Target, a zinc-ribbon domain-containing protein from a Candidatus Bathyarchaeota archaeon: MSEKGSYISYQAIIGKQVVDMKGALIGEVGDLAFDFKKPEIILRVKTKTREEVEIPSSDVLSVEDLILLKKEVKLPRVEAEMAPPSTIQLRPPEARVPEPVPTIICPNCGARAPSRAKYCPKCGNKLK

Starting nanobody: EVQLVESGGGLVQAGGSLRLSCAASGFTFSNNPMYWYRQAPGKEREWVAAIPPGGSTYYADSVKGRFTISRDNSKNTVYLQMNSLKPEDTAVYYCNVLLFIRGSGAQQYWGQGTQVTVSS

Backbone model:
Amino acid sequence: MSEKGSYISYQAIIGKQVVDMKGALIGEVGDLAFDFKKPEIILRVKTKTREEVEIPSSDVLSVEDLILLKKEVKLPRVEAEMAPPSTIQLRPPEARVPEPVPTIICPNCGARAPSRAKYCPKCGNKLK
Amino acid sequence: EVQLVESGGGLVQAGGSLRLSCAASGFTFSNNPMYWYRQAPGKEREWVAAIPPGGSTYYADSVKGRFTISRDNSKNTVYLQMNSLKPEDTAVYYCNVLLFIRGSGAQQYWGQGTQVTVSS
């Protein structure tokens, strides 16, 4: 069997699904970057929450129809994973109905808030 | 088979110039970033320059302004033009590519190297 056709172009890497060592789907490769000081390619993987995780090529175990990693990847915690009883977008302090939206960190108290929120739901600090 | 073959090294006086070439085969050259590294006696191999597919160029601080990396996709060749050479540039110069291999991970490929010796 010839090994000449066994390499995969970087263009064929774009769009592949990435799965960690535990079988968790991390996301899809959206872009590639490279390290200037060592021969390493960085996979820029877009998660289902539309965040970007950078995975070095040294963490890749195998590439076929999808990309299998050598390691478990711990994704940032997303408050939207909770099952809220009813969705409320913005409330005065004490409004604690989470929903599946991107979050930001309040600079005043460190609480996570929806990225579109005008005020922090925990401390009431103005975010926008 | 992936092959990288460097050439163009030699002995040169300080202040002189050399042009290194790296002929590549066995992969889709135009789709991959290409790198130059060097290794001086008793030292670790160090990055010198890089040229991704889009044609942007990147250099280590020690060679910026003196060295120019370029590529000719029609010839599957990457070049390193070295001007204003110093004795500190004396090293074996290596061409490198990193490829993803089907059913495996990423693999580095290195050429045999070409010796550059800069005399004072």
């Amino acid at each position: 069997m010839s090994e000449k056709g066994s390499y995969i172009s970087y263009q064929a890497i774009i769009g592949k699904q990435v799965v960690d060592m535990k079988g968790a789907l991390i996301g899809e490769v959206g872009d590639l970057a490279f390290d200037f000081k060592k021969p390493e390619i960085i996979l820029r993987v877009k998660t289902k929450t539309r965040e970007e995780v950078e995975i070095p090529s040294s963490d890749v175990l195998s590439v076929e129809d999808l990309i299998l990693l050598k390691k478990e990847v711990k994704l940032p915690r997303v408050e939207a994973e909770m099952a809220p009883p009813s969705t409320i977008q913005l409330r005065p302090p004490e409004a604690r109905v989470p929903e599946p939206v991107p979050t930001i960190i309040c600079p005043n108290c460190g609480a996570r808030a929806p990225s579109r929120a005008k005020y922090c739901p925990k401390c009431g600090n103005k975010l926008k | 088979e992936v092959q990288l073959v460097e050439s163009g090294g030699g002995l040169v006086q300080a202040g002189g110039s050399l042009r290194l070439s790296c002929a590549a085969s066995g992969f889709t050259f135009s789709n991959n970033p290409m790198y130059w590294y060097r290794q001086a006696p008793g030292k670790e191999r160090e990055w010198v320059a890089a040229i991704p597919p889009g044609g942007s160029t990147y250099y280590a601080d020690s060679v910026k302004g003196r060295f120019t990396i370029s590529r000719d996709n029609s010839k599957n060749t990457v070049y390193l033009q070295m001007n204003s050479l110093k004795p500190e540039d004396t090293a074996v110069y290596y061409c490198n590519v990193l490829l993803f291999i089907r059913g495996s991970g990423a693999q580095q490929y290195w050429g045999q190297g070409t010796q550059v010796t800069v005399s004072s």

The binder's CDR3 loop lies along the target, making backbone hydrogen bonds to target S6, I8, L61, V63 and E64, while binder F100 nestles among target I13, I41, L43 and S57. Nearby, CDR1 meets target Y7, and the framework and CDR2 rest against the stretch from target F36 to P39. Positions are counted sequentially along each chain, with no antibody numbering scheme.

Every structure and binding effect described here is computed, and none has been measured. Each mutant is built from and compared with the current lead, initially the starting nanobody.

## Mutant 1

What comes of F to I at position 27, A to K at 50 and S to W at 104?

Result: The mutant is predicted to be harmful and is set aside. In CDR1, I27 loses the contact that F27 makes with target Y7, and framework W47 lets go of target K37 and the F36 backbone. Binder K50 only grazes the target, and W104 merely keeps the backbone bond to target V63, so little seems to offset the losses.

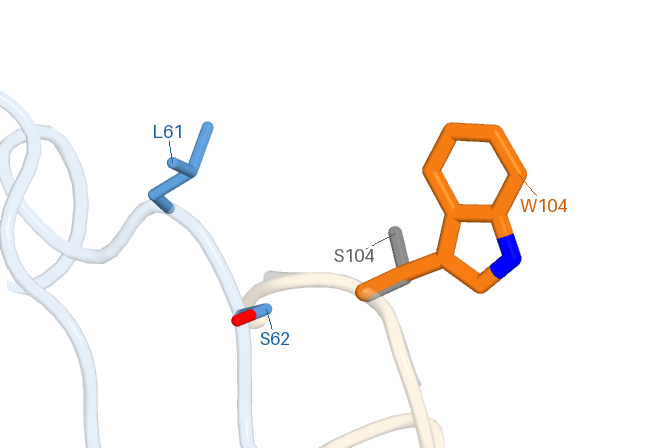
S to W at position 104, with the old side chain gray, the new one orange and target L61 and S62 blue. Throughout, dashed lines are the polar contacts of just the one model drawn; the discussion ignores those that don't recur across predictions.

## Mutant 2

How does CDR3 respond to F to Y at position 100, G to A at 103 and A to G at 106?

Result: These edits are predicted to destabilize the complex severely, and are dropped. No reliable placement emerges, so new contacts cannot be read. A hydroxyl may suit the greasy pocket around binder F100 poorly, or a methyl at 103 may hinder backbone bonding to target V63 and E64.

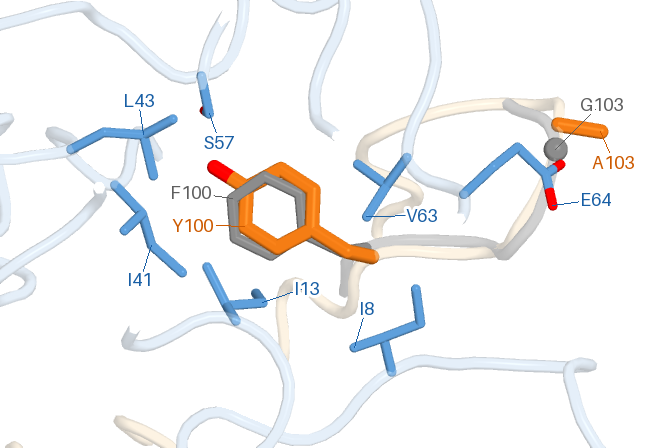
F to Y at position 100 and G to A at 103, with target I8, I13, I41, L43, V63 and E64.

## Mutant 3

What happens with N to S at position 31, S to I at 56 and Q to I at 108?

Result: The combination is predicted to be helpful and becomes the current lead. Binder S31 still skims target Y10, I56 in CDR2 now brushes target G124, and I108 retains the contact with target P39. Framework Y37 gains a hydrogen bond to the target K37 backbone. These small differences do not clearly explain the gain.

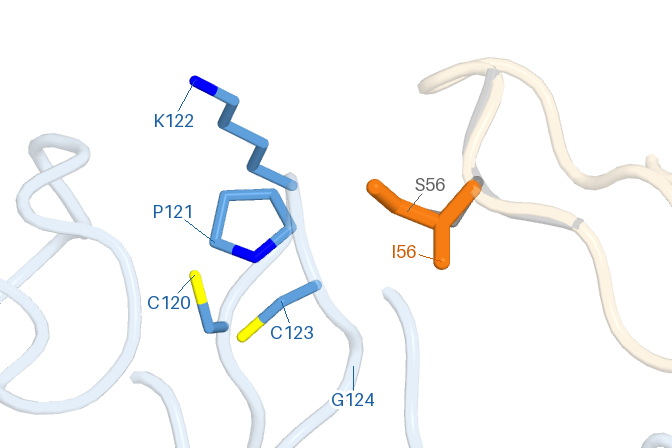
S to I at position 56, with the old binder overlaid on the new pose and target C120 through G124.

## Mutant 4

Where do I to Y at position 101 and G to I at 103 take the design?

Result: A large destabilization is predicted, so the lead stands. Binder Y101 stays against target S6 and Y7, but I103 loses glycine's backbone bonds to target V63 and E64. The binder moves, and its R102 bonds to target V63 instead. A branched side chain may fit this part of CDR3 badly, though both edits could contribute.

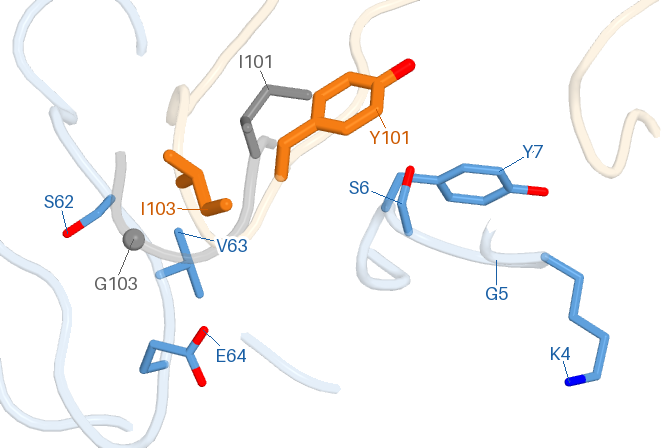
I to Y at position 101 and G to I at 103, with target S6, Y7, V63 and E64.

## Mutant 5

What is the effect of G to W at position 26, P to R at 53 and R to I at 102?

Result: This mutant is predicted to be very harmful and is discarded. Binder W26 reaches target K4 and R53 reaches target Q11. However, I102 gives up arginine's contacts with target S2, E3 and G5, and the repositioned binder loosens its hold on target K37 and P39. The new peripheral contacts apparently cannot compensate.

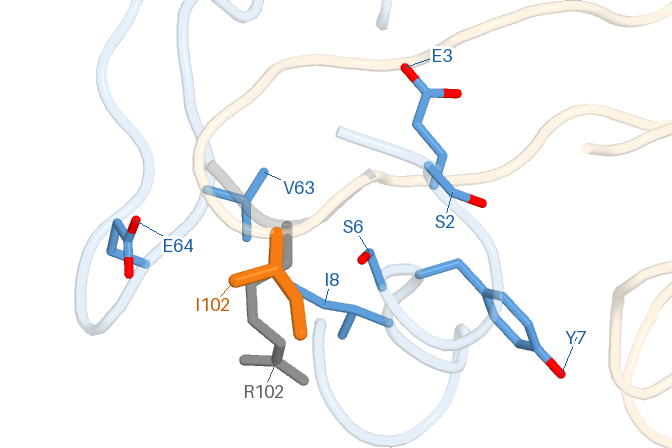
R to I at position 102, with target S2, E3, S6, I8 and E64.

## Mutant 6

How does the binder fare with Y to E at position 35 and I to M at 108?

Result: The pair is predicted to destabilize the complex greatly and is not kept. In CDR1, Y35 leans on target F36 and hydrogen-bonds to the target D35 backbone, whereas E35 only grazes target P39. Binder M108 preserves its predecessor's contact, which casts suspicion on the charged residue.

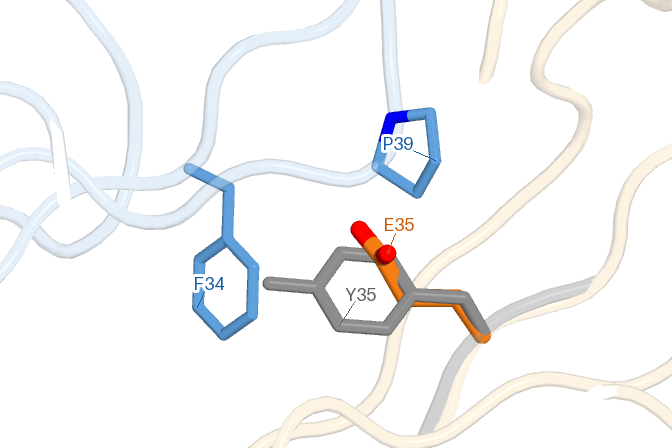
Y to E at position 35, with the old binder overlaid on the new pose and target F34 and P39.

## Mutant 7

What does Y to D at position 35 do alone?

Result: The edit is predicted to be harmful, leaving the lead unchanged. The aspartate loses tyrosine's contacts and scarcely reaches target F34, while the binder shifts and its N96 and L98 leave target P39. A short, charged side chain is probably a poor partner for the target's aromatic rings here.

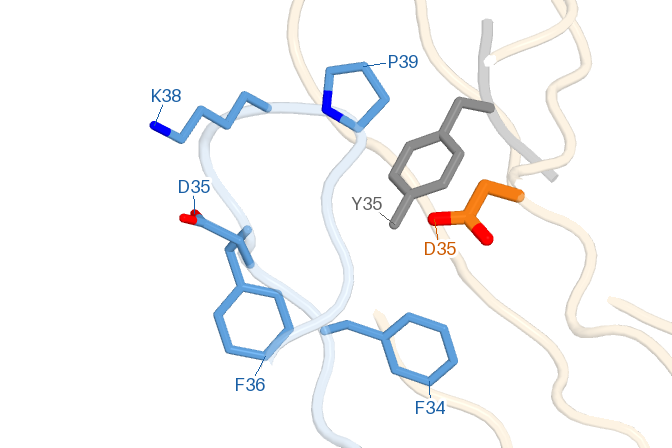
Y to D at position 35, with target F34, D35, F36, K38 and P39.

## Mutant 8

What follows from S to W at position 30, P to F at 53 and F to L at 100?

Result: The prediction is strongly harmful, and all are dropped. Binder W30 finds no lasting partner, while F53 meets target Y10. L100 keeps the backbone bond to target I8 but no longer reaches target I41, L43 or S57, and the binder resettles. Leucine may underfill the pocket, although that edit is not isolated.

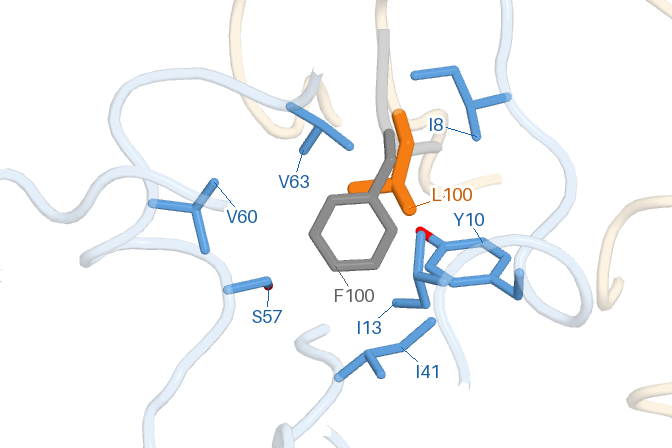
F to L at position 100, with target I8, Y10, I13, I41 and S57.

## Mutant 9

How do R to Y at position 102 and G to Y at 105 affect the complex?

Result: They are predicted to destabilize it sharply and are not retained. In the lead, these CDR3 positions bond through the backbone to target G5, S6 and L61. The mutant's placement is too uncertain to interpret, but bulky rings might obstruct such close pairing.

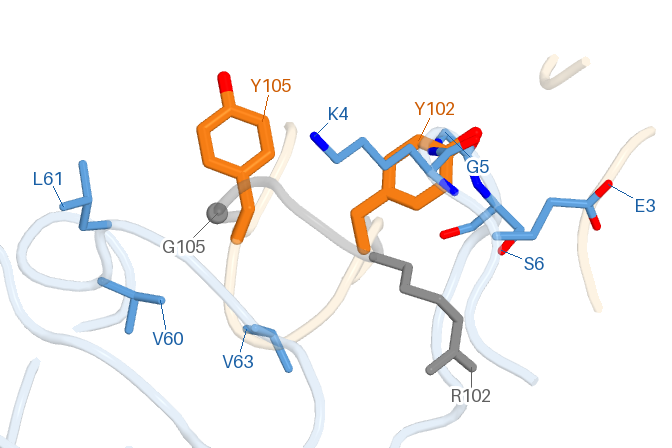
R to Y at position 102 and G to Y at 105, overlaid on the lead's pose with target G5, S6, L61 and V63.

## Mutant 10

What about Y to W at position 35?

Result: Tryptophan is predicted to stabilize the complex, making this the current lead. It preserves tyrosine's contacts, adds a hydrogen bond to the target F36 backbone, and extends to target K38 and P39. Its broader ring plausibly covers this surface better, even though binder L98 loses touch with target P39.

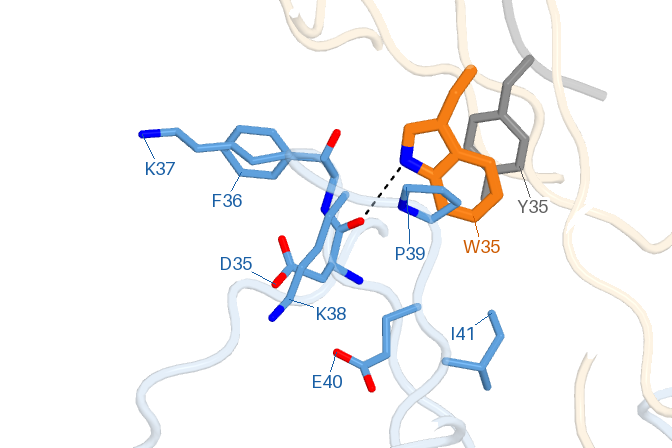
Y to W at position 35, with target D35 through I41.

## Mutant 11

What results from A to V at position 106 and I to N at 108?

Result: Together they are predicted to be helpful, and both carry forward. In CDR3, V106 stays against target S57, while N108 eases away from target P39. The binder rearranges: its W35 trades hydrogen bonds for contact with target L90, its I56 reaches target P93, and its Y37 bonds to the target F36 backbone. The gain may come from this new seating.

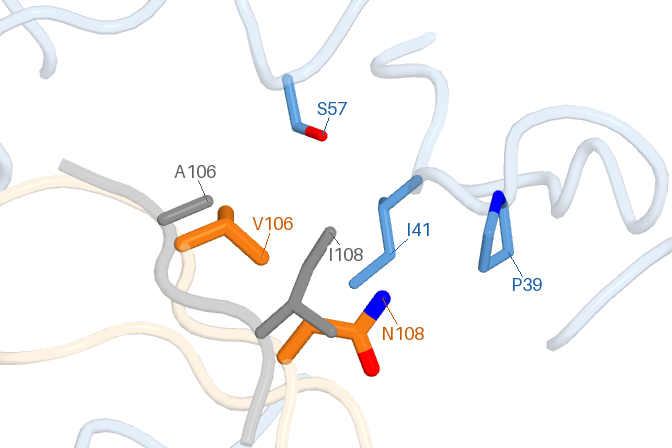
A to V at position 106 and I to N at 108, with target P39, I41 and S57.

## Mutant 12

How do T to I at position 28, S to Y at 31 and N to S at 108 play out?

Result: This set is predicted to be harmful, so the lead holds. Binder I28 loses a faint contact with target Y7, Y31 settles against target S9, and S108 remains marginal at target P39. The contacts offer no clear explanation.

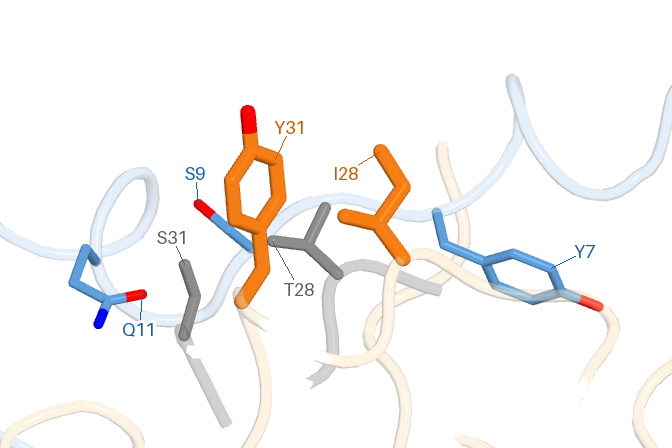
T to I at position 28 and S to Y at 31, with target Y7, S9 and Q11.

## Mutant 13

What happens with W to I at position 35, P to I at 52 and N to S at 96?

Result: The mutant is predicted to stabilize the complex and takes over as the current lead. Binder I35 keeps target F34 but releases target I88 and L90, and S96 makes no lasting contact. In CDR2, I52 lies across target L90, R91 and P92, where proline only brushes L90. Binder R102 also gains a salt bridge to target E64, and V106 meets target I41. The benefit may be shared among these changes.

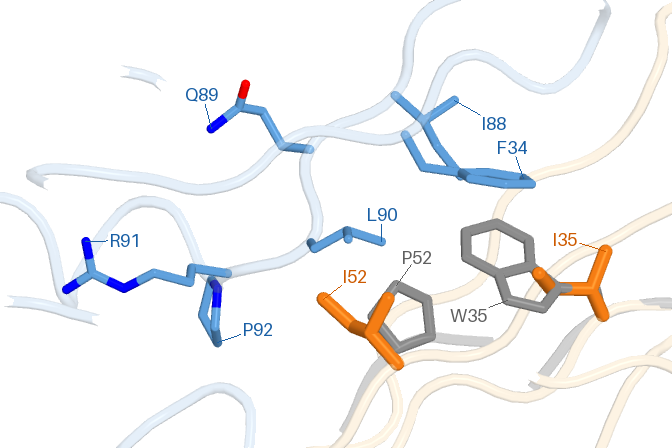
P to I at position 52 and W to I at 35, with target F34 and I88 through P92.

## Mutant 14

What comes of F to Y at position 100, R to G at 102 and G to S at 103?

Result: These CDR3 edits are predicted to be highly harmful and are abandoned. No dependable binding arrangement is found. Possible causes include a hydroxyl among the target's nonpolar side chains, the missing charge opposite target E64, and reduced backbone freedom at binder position 103.

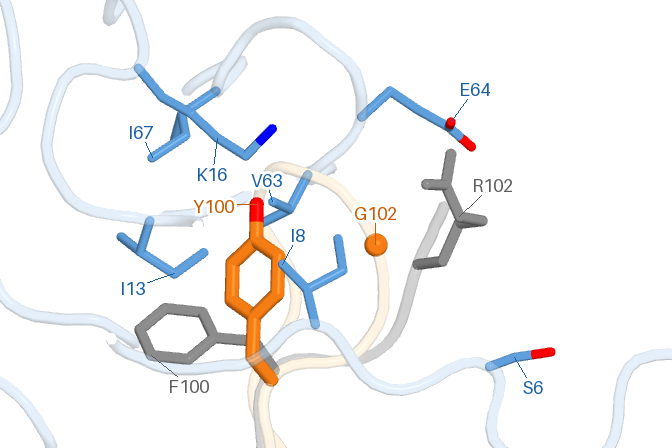
F to Y at position 100 and R to G at 102, overlaid on the lead's pose with target S6, I8, I13 and E64.

## Mutant 15

How does the design respond to S to I at position 31, R to G at 102 and G to A at 103?

Result: Marked destabilization is predicted, and the lead remains. Binder I31 changes little near target S9. G102 loses the salt bridge and its contacts with target S6 and I8, bonding to target V63 instead, while binder A103 and S104 lose their backbone bonds. CDR3 appears to slip out of register.

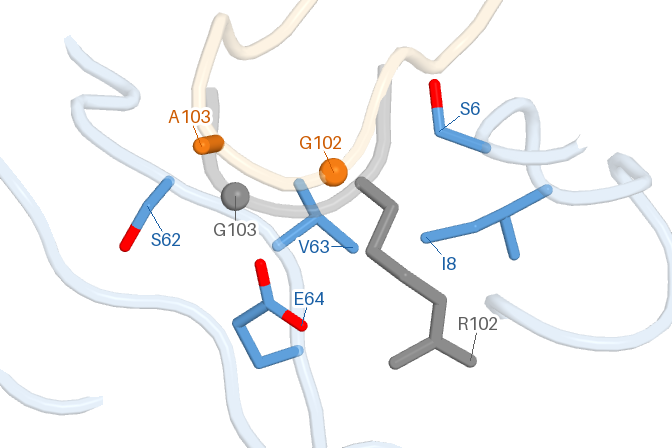
R to G at position 102 and G to A at 103, with target S6, I8, V63 and E64.

## Mutant 16

What is the effect of I to Y at position 52 and R to G at 102?

Result: The pair is predicted to do substantial harm and is rejected. As the binder shifts, its Y52 moves from target L90 through P92 over to target F34 and F36. Binder G102 retains the backbone bond to target S6 but has no side chain for target I8 or E64. Either edit could be responsible.

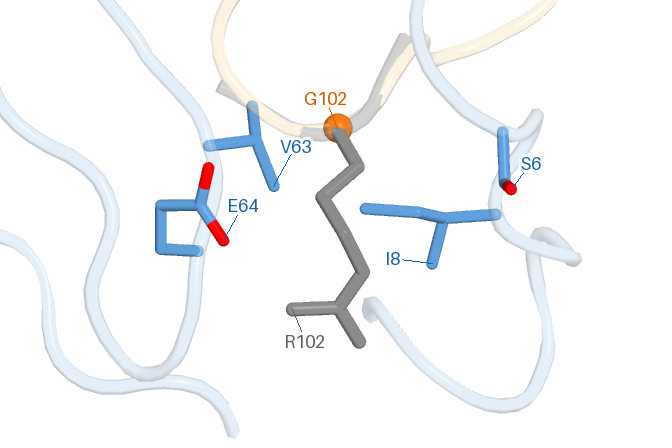
R to G at position 102, with target S6, I8, V63 and E64.

## Mutant 17

What does I to S at position 52 do alone?

Result: Serine is predicted to destabilize the complex, so isoleucine stays. Contact with target L90 through P92 disappears, and neighbouring binder residues I56 and Y58 lose their holds on target P92 and Q89, respectively. Despite new contacts with target F36, this suggests that isoleucine's nonpolar bulk helps secure the target loop.

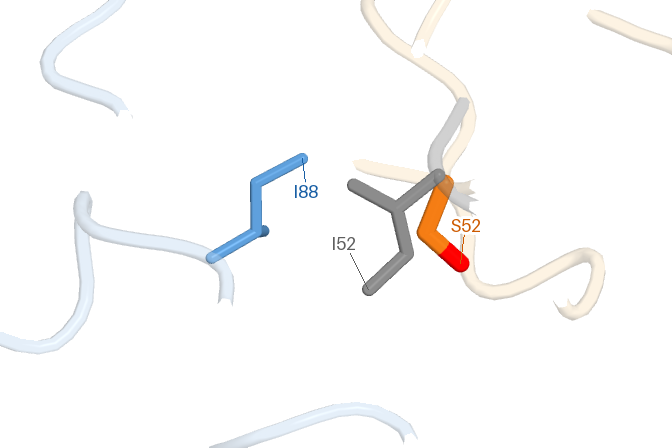
I to S at position 52, with the old binder overlaid on the new pose and target I88.

## Mutant 18

How does Y to M at position 58 fare?

Result: This CDR2 edit is predicted to be harmful and is not adopted. Methionine keeps target I88 and adds target F36, but loses tyrosine's hydrogen bond to the target Q89 backbone. Binder I52 also leaves target R91, and I56 leaves target P92, so that bond may help position the whole patch.

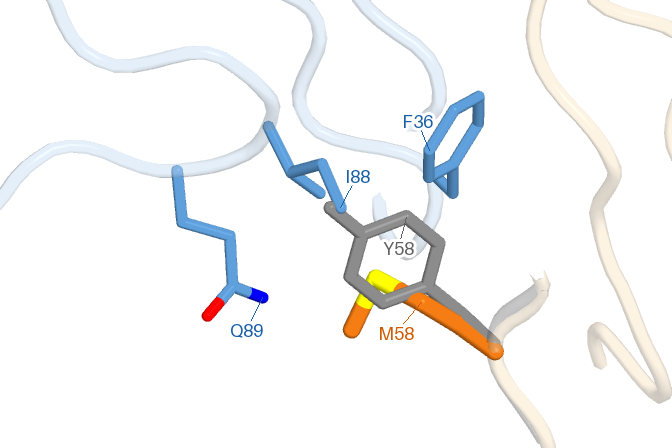
Y to M at position 58, with the old binder overlaid on the new pose and target F36, I88 and Q89.

## What the target favors

The best design is mutant 13, which carries the retained edits of mutants 3 and 11 along with its own. Its interface is modelled with confidence, and it is predicted to be far more favorable than the starting nanobody.

Final sequence: EVQLVESGGGLVQAGGSLRLSCAASGFTFSSNPMIWYRQAPGKEREWVAAIIPGGITYYADSVKGRFTISRDNSKNTVYLQMNSLKPEDTAVYYCSVLLFIRGSGVQNYWGQGTQVTVSS

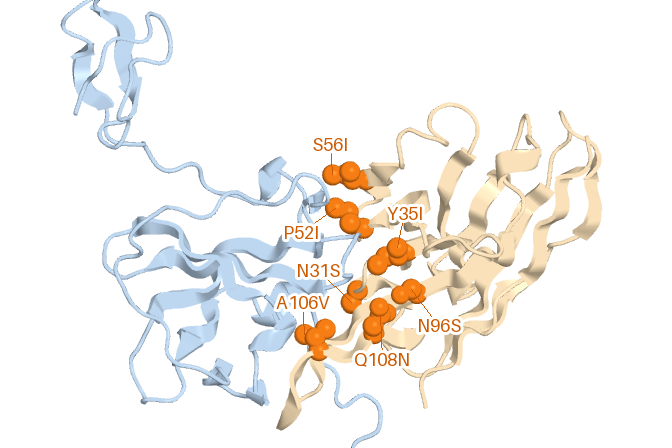
The whole final complex, with the target pale blue, the binder pale orange and side chains that differ from the start as orange spheres.

The predictions favor an intact CDR3 core. Binder F100 fills the nonpolar pocket of target I8, Y10, I13, L32, I41 and L43, R102 pairs with target E64, and G103 and S104 bond through the backbone to target V63. Every mutant altering position 100, 102 or 103 is predicted to be much worse, although none tests a single edit alone.

Around that core, the predictions favor nonpolar bulk at binder position 35, near target F34 and F36: tryptophan improves on tyrosine, and isoleucine serves in the final arrangement. They also favor isoleucine at 52 against target L90 through P92, and tyrosine at 58 to combine contact with target I88 and a hydrogen bond to target Q89. The changes they disfavor are an acid at 35, serine at 52, methionine at 58, and edits that disturb the pocket or backbone pairing of CDR3.